Mutations at the interface of a minibinder with a YjdM domain protein

A tryptophan on a target helix is the most distinctive residue of this site, touched by several binder side chains in the starting model. The target is a bacterial YjdM C-terminal domain-containing protein, and the minibinder has 79 residues. All structures and effects on binding are computed predictions, not measurements.

Target sequence: MSCALCSAEGATRFFAVTGGPEEAGVQICATCQTQIEGSLEPDHWRCLASSMWSQEPAVQVLAKRTLERLADLDWARDLADQLWLDDETRAWADNQVLGSGHVDSNGAPLSAGDNVVLIKDLPVKGAGFTAKRGTAVRGISLVQDNPEHIEGRVEGQRIVILTKFVKKK

Starting binder: GNAEVTVEADKEGKATVDVTYLSKRDAELLKRKLEEYGLEFTIYREGKYWVIRITTKHKVNPKLFKLFIERLVEKIQRQ

Modelled complex:
């Protein structure tokens, strides 16, 4: 099997490409997935010069979105401008849902690694303490598949916190 | 320019695009652009003209890839 983006041979996994048909996605390698979900290494993504011309619209959409994240680079901007998409595929590409849907009490987007503060006292069951309003929670993680929950360490314990009870610092 | 762009795809759907009848100037400009994009290519001389052969590692839409290369050559010839 080969990666739809970088053509590397080996194991691939499904990566959902949001904003289009239900359950649409592509088969990509671990390296591409890790970078898309984190930081992009520009030289790795030169592969998009060919993969953006894929016969699969989902690959075209993912390639365009990735090039847009590299828009500081002249070559990536040039490629993105040249990519022809039919109307349906262009609408899909433009319908990108940014972030995981996790937002703080004010609607500000939350990302893994962010720092937040509690806006109310939170009793921590089983630990016998209350996390006080104003407590900083550093280096949060986002609970997968639940946009209302994050995890963070308070008083040495990793606890689940509702996003409506935090404010991004 | 007289540049001609042809495409063929192999059994796996990977494309090869030949750009033929390039002047030396146009071949050098195209080479630089392909290097900038990181596309794989070879360059060689055929008589008084130059040829650049571009290959993809992926299954691609050959009509769209050909059009991409044609537009790139067109831009180079306008410069």
């Amino acid at each position: 099997m080969s990666c739809a983006l970088c053509s590397a041979e080996g194991a691939t996994r499904f990566f959902a490409v949001t904003g289009g048909p239900e359950e649409a996605g592509v088969q990509i390698c671990a390296t591409c997935q890790t970078q898309i979900e984190g930081s992009l290494e520009p030289d790795h993504w030169r592969c998009l010069a060919s993969s953006m011309w894929s016969q699969e619209p989902a690959v075209q959409v993912l390639a365009k979105r990735t090039l847009e994240r590299l828009a500081d680079l002249d070559w990536a901007r040039d490629l993105a401008d040249q990519l022809w998409l039919d109307d349906e595929t262009r609408a899909w590409a433009d319908n990108q849902v940014l972030g995981s849907g996790h937002v703080d009490s004010n609607g500000a987007p939350l990302s893994a690694g962010d720092n937040v503060v509690l806006i109310k006292d939170l009793p921590v069951k089983g630990a016998g303490f209350t996390a006080k309003r104003g407590t900083a929670v550093r280096g949060i993680s986002l609970v997968q598949d639940n946009p209302e929950h994050i995890e963070g360490r308070v008083e040495g314990q990793r606890i689940v916190i509702l996003t409506k009870f935090v404010k991004k610092k | 320019g007289n540049a001609e762009v042809t495409v063929e795809a192999d059994k796996e759907g990977k494309a090869t695009v030949d750009v033929t009848y390039l002047s030396k100037r146009d071949a050098e400009l195209l080479k630089r652009k392909l290097e900038e994009y990181g596309l794989e290519f070879t360059i060689y001389r055929e008589g008084k003209y130059w040829v650049i052969r571009i290959t993809t590692k992926h299954k691609v839409n050959p009509k769209l890839f050909k059009l991409f290369i044609e537009r790139l050559v067109e831009k180079i010839q306008r410069q």

The tryptophan, target W53, meets binder V60, L64, F65 and F68 and shares a backbone hydrogen bond with binder N61. Each variant mutates the running best, initially the starting binder, and mutations are carried forward only where stated.

Y37F+F68V alters both binder helices. Y37, in helix 1, lies against target D78 and L79 and hydrogen-bonds to target Q82; F68, in helix 2, touches target W53, L79 and Q82. Swapping in this pair is predicted to leave a much weaker binder. No reliable bound arrangement emerges, and the lost hydroxyl cannot be separated from the lost ring.

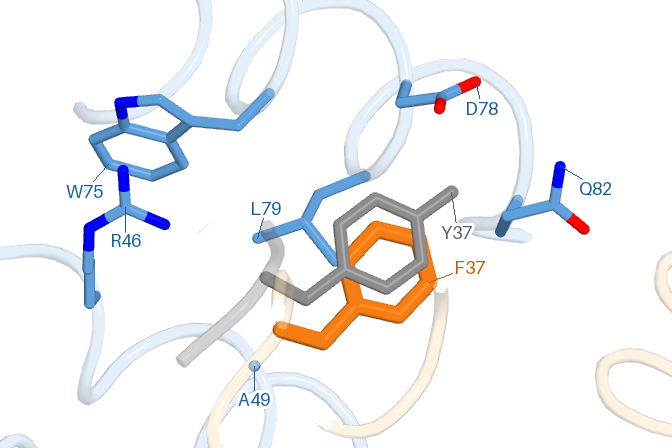
Binder Y37F, with the old side chain gray, the new one orange, and target residues including D78, L79 and Q82 blue. These views use one predicted model apiece and draw its polar contacts as dashes; the discussion ignores those that don't recur across predictions.

Y37V shortens the side chain that reaches target D78, L79 and Q82. The variant's modelled grip is far looser than before. Valine touches only target A49 and is probably too short to fill the tyrosine's place.

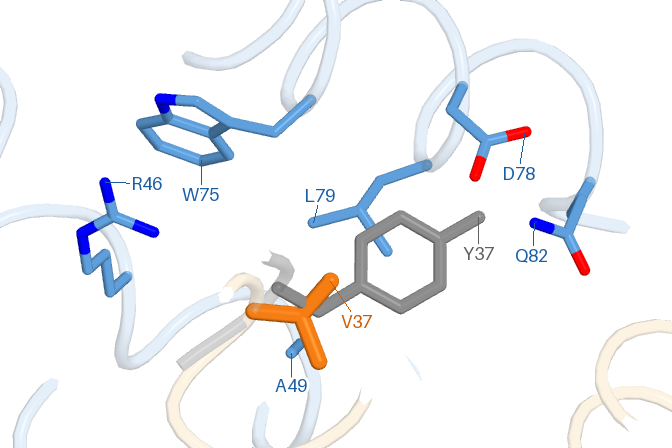
Binder Y37V with target A49, D78, L79 and Q82.

D18T+L64K changes a strand 2 aspartate without lasting target contact and a helix 2 leucine resting on target W53 and W84. The predicted result is that binding improves, making this the running best. T18 remains outside the interface, while K64 keeps both tryptophan contacts. Lysine's hydrocarbon stem may cover the rings while its charge stays solvated, but neither mutation can be credited alone.

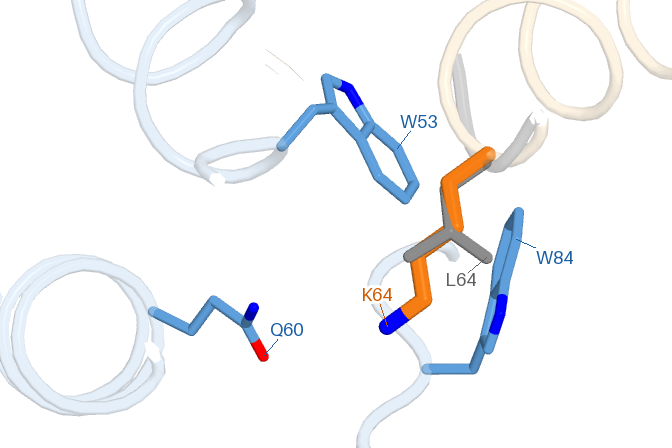
Binder L64K with target W53, Q60 and W84.

Y37H replaces a tyrosine that now hydrogen-bonds to target D78 and Q82 and still touches target L79. Carrying it, the binder is expected to attach much less firmly. Histidine contacts target A49 and L79 but makes neither hydrogen bond, plausibly for lack of reach.

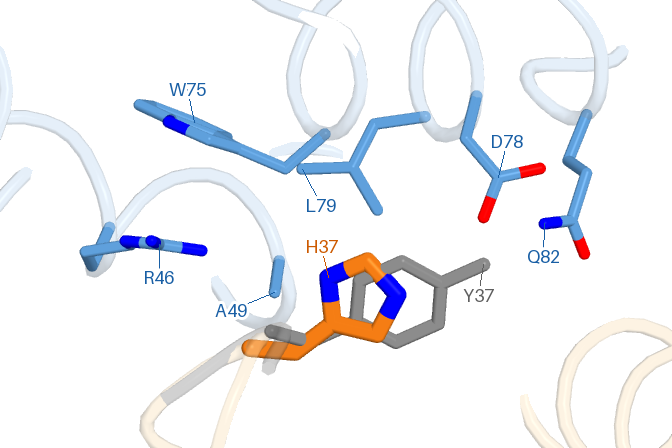
Binder Y37H with target A49, D78, L79 and Q82.

K33R changes a helix 1 lysine that forms a salt bridge with target D78. Once it is introduced, the computed interaction weakens sharply. Arginine keeps the bridge, but binder Y37 loses its packing against target D78 and its bond to target Q82. The bulkier charged group may disturb the neighbouring tyrosine.

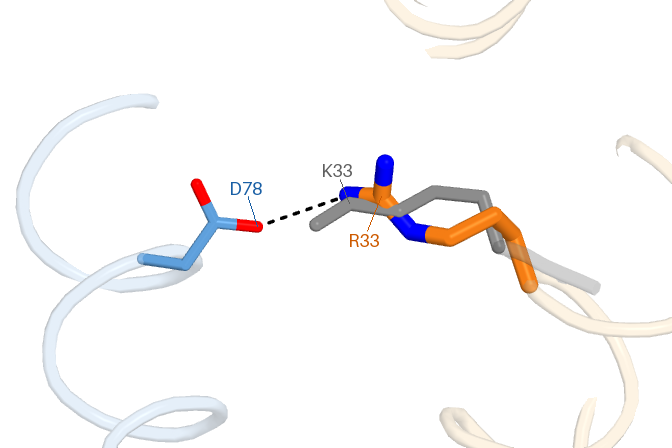
Binder K33R with target D78.

Y37H+L67M replaces the tyrosine bonded to target D78 and Q82, along with a helix 2 leucine touching target W84. These swaps are predicted to leave a far weaker binder. H37 again makes neither bond, M67 has no stable contact, and binder K33 loses its salt bridge. Since Y37H alone fares badly, it could account for the decline.

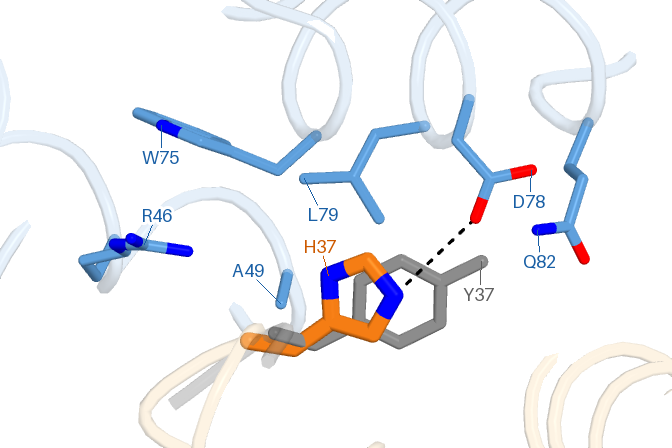
Binder Y37H, from Y37H+L67M, with target A49, D78, L79 and Q82.

Y37L+K64L removes the same tyrosine and restores leucine beside target W53 and W84. This variant's predicted grip is much looser than that of the running best. L64 keeps both tryptophan contacts, whereas L37 retains only target L79. The missing hydrogen bonds are a likely cause, although the reversion may contribute.

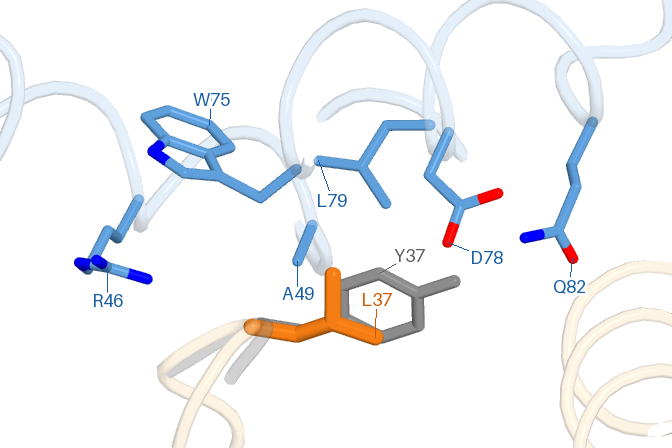
Binder Y37L with target D78, L79 and Q82.

H58Q+R71I changes a binder loop and helix 2. H58 hydrogen-bonds to target S50 and the backbone of target L5 and S7, and also touches target S51; R71 only grazes target W84. In the prediction, binding improves, and this variant becomes the running best. Q58 keeps the bonds to target L5 and S50 and lies against target S7 and S51. I71 has no persistent contact, and binder T56 settles against target S50. Glutamine may fit this polar patch more comfortably, but the two mutations' contributions are unresolved.

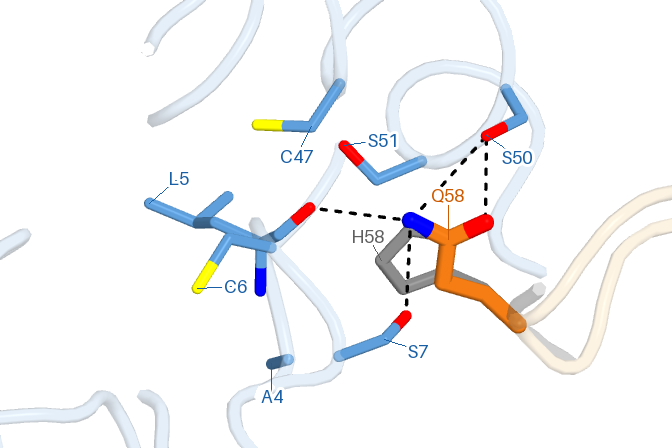
Binder H58Q with target L5, S7, S50 and S51.

K59Y replaces a loop lysine that only brushes target S54. With it, the binder is expected to attach far less firmly. Tyrosine makes only marginal contact with target S54 and Q55, and binder E36 comes near the like-charged target D78. These contacts do not clearly explain so large a loss.

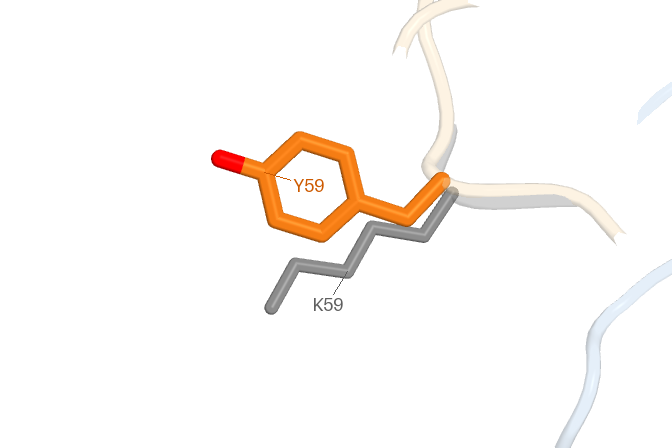
Binder K59Y, with no target residue near enough to be drawn.

F68I removes the helix 2 ring that lies against target W53, L79 and Q82. Once it is introduced, the modelled interaction weakens greatly. The binder cannot be placed with confidence, so its new contacts are unknown. A short, branched side chain probably cannot reproduce the ring's broad packing surface.

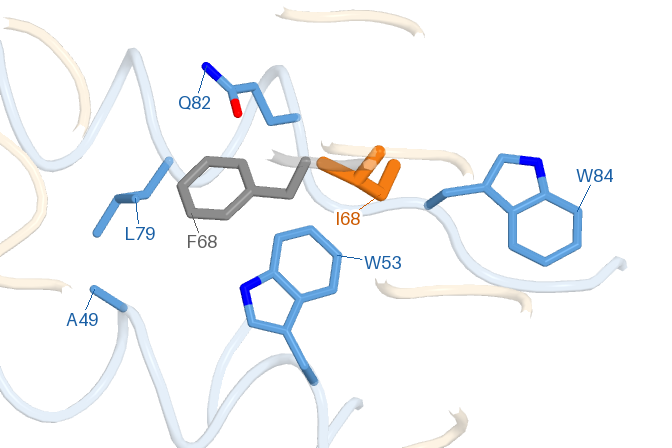
Binder F68I with target W53, L79 and Q82.

F68Y adds a hydroxyl to that same ring. Swapping it in is predicted to leave a much weaker binder. Y68 touches target W53 and Q82 but no longer target L79, and binder Y37 loses its bond to target D78. The hydroxyl may be difficult to accommodate in this snug, largely nonpolar space.

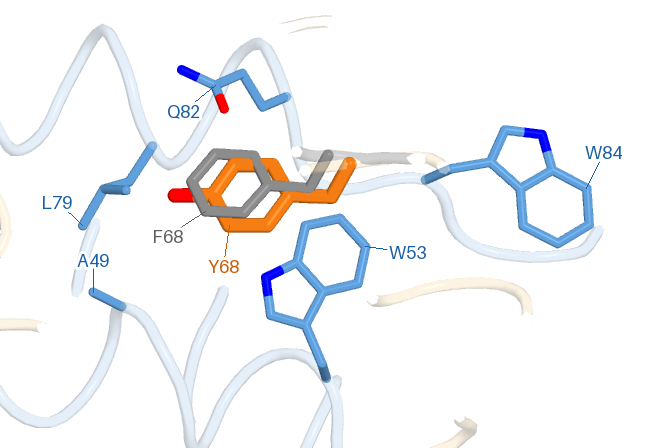
Binder F68Y with target W53, L79 and Q82.

Y37W enlarges the helix 1 ring that meets target D78, L79 and Q82. The variant's computed grip is looser than before, though the loss is smaller than with valine or histidine. Tryptophan preserves packing against target D78 and L79 without the hydrogen bonds, suggesting that aromatic bulk supplies part of what tyrosine provides.

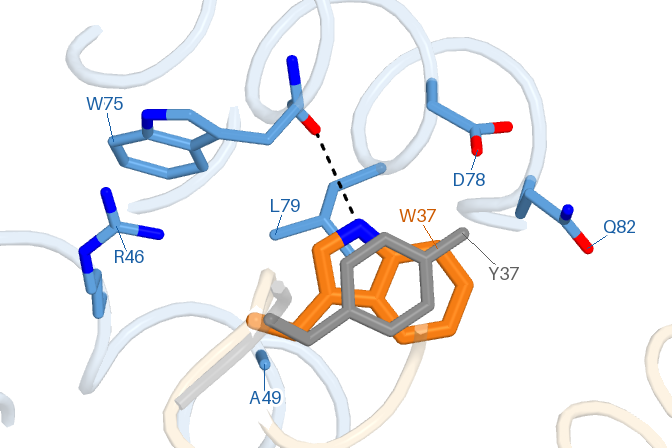
Binder Y37W with target D78, L79 and Q82.

Y37P+P62D replaces that hydrogen-bonding tyrosine and a helix 2 proline in faint contact with target Q55. The prediction is that binding deteriorates severely. Neither new residue holds a target contact, and binder K33, E36 and T56 lose contacts too. Proline may distort helix 1, although the effect of P62D is not isolated.

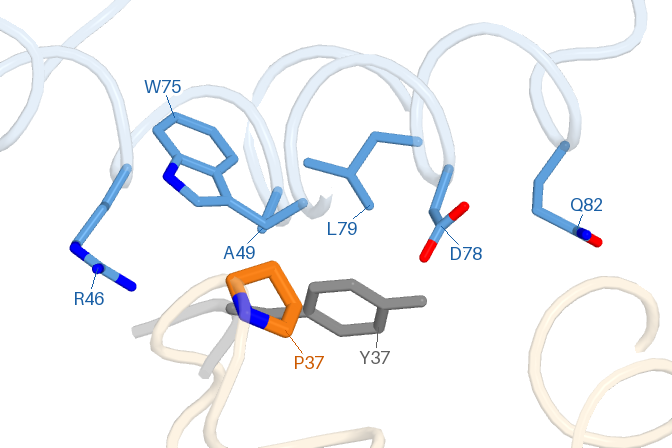
Binder Y37P with target W75, D78, L79 and Q82.

E36Y changes a helix 1 glutamate that touches target W75 and bonds through its backbone to target R46. Carrying it, the binder is expected to attach more firmly, and it becomes the running best. Y36 keeps the backbone bond, spreads across target D74, W75 and D78, and hydrogen-bonds to target D78. Broader packing and less negative charge beside these aspartates probably outweigh the loss of binder K33's salt bridge and the bonds from binder Y37 to target D78 and binder Q58 to target S50.

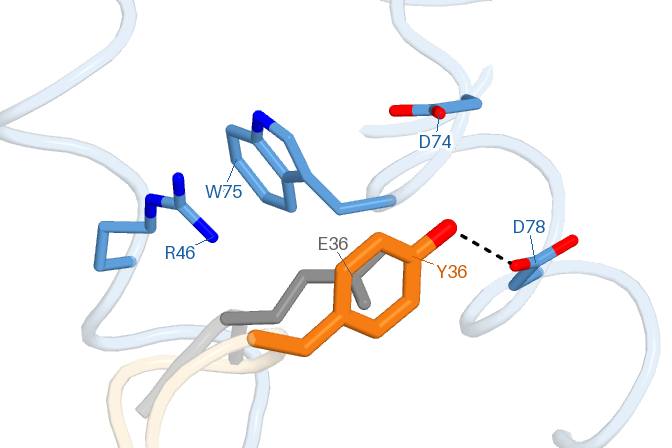
Binder E36Y with target R46, D74, W75 and D78.

Y37H, now next to binder Y36, replaces a tyrosine that touches target D78 and L79 and bonds to target Q82. Once it is introduced, the predicted interaction weakens greatly. Histidine touches only target L79, and the adjacent tyrosine apparently cannot compensate.

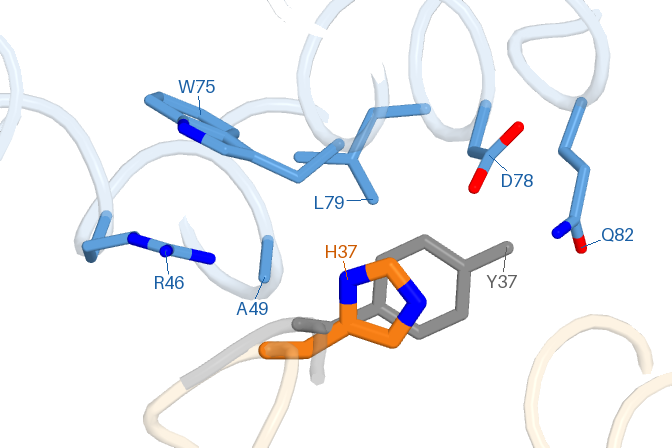
Binder Y37H with target W75, D78, L79 and Q82.

F68L substitutes an aliphatic side chain for the ring touching target W53, L79 and Q82. This swap is predicted to leave a far weaker binder. Leucine still meets target W53 and Q82 but misses target L79, and binder Y37 loses its bond to target Q82. Hydrophobicity without phenylalanine's shape seems insufficient.

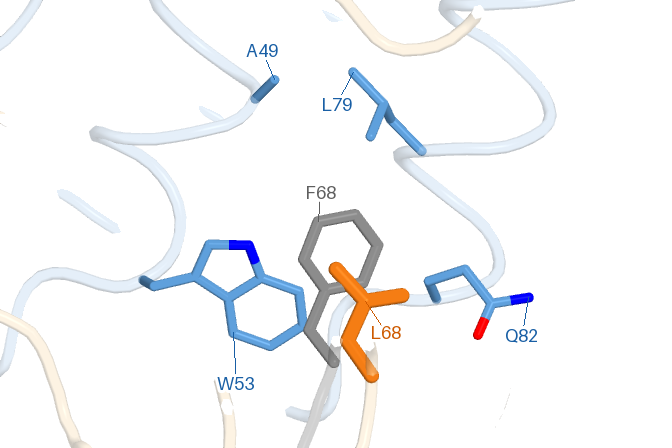
Binder F68L with target A49, W53, L79 and Q82.

The best design overall is D18T+E36Y+H58Q+L64K+R71I. It has a confidently modelled interface and is predicted to bind far better than the starting binder.

Final sequence: GNAEVTVEADKEGKATVTVTYLSKRDAELLKRKLEYYGLEFTIYREGKYWVIRITTKQKVNPKKFKLFIEILVEKIQRQ

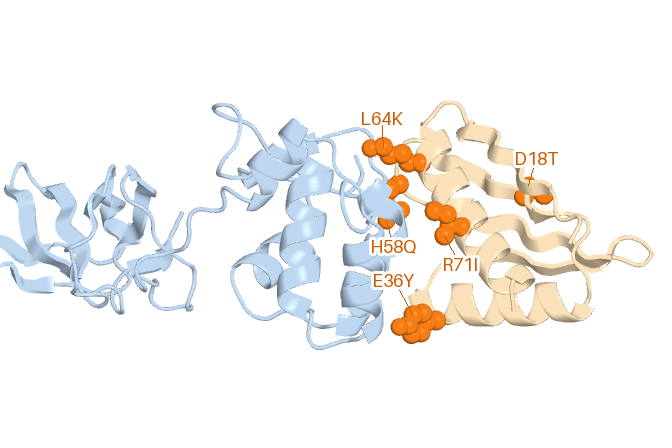
The final complex, with the target pale blue, the binder pale orange, and side chains that differ from the start as orange spheres.

The predictions favor an aromatic cluster on the binder: tyrosine at 36 against target D74, W75 and D78, tyrosine at 37 covering target D78 and L79 and bonding to target Q82, and phenylalanine at 68 spanning target W53 and L79. Binder V60, F65 and K64 complete the packing around target W53, with a backbone bond from binder N61. A polar side chain at binder 58 suits the backbone of target L5 and the nearby serines, although glutamine there, like lysine at 64, is favored only as part of a pair of mutations.

The predictions disfavor smaller residues at binder 37 and, less severely, tryptophan there. They also count against aliphatic residues or an added hydroxyl at binder 68, arginine at 33 and tyrosine at 59. Even conservative mutations need caution when they disturb the contacts of binder Y37 or F68.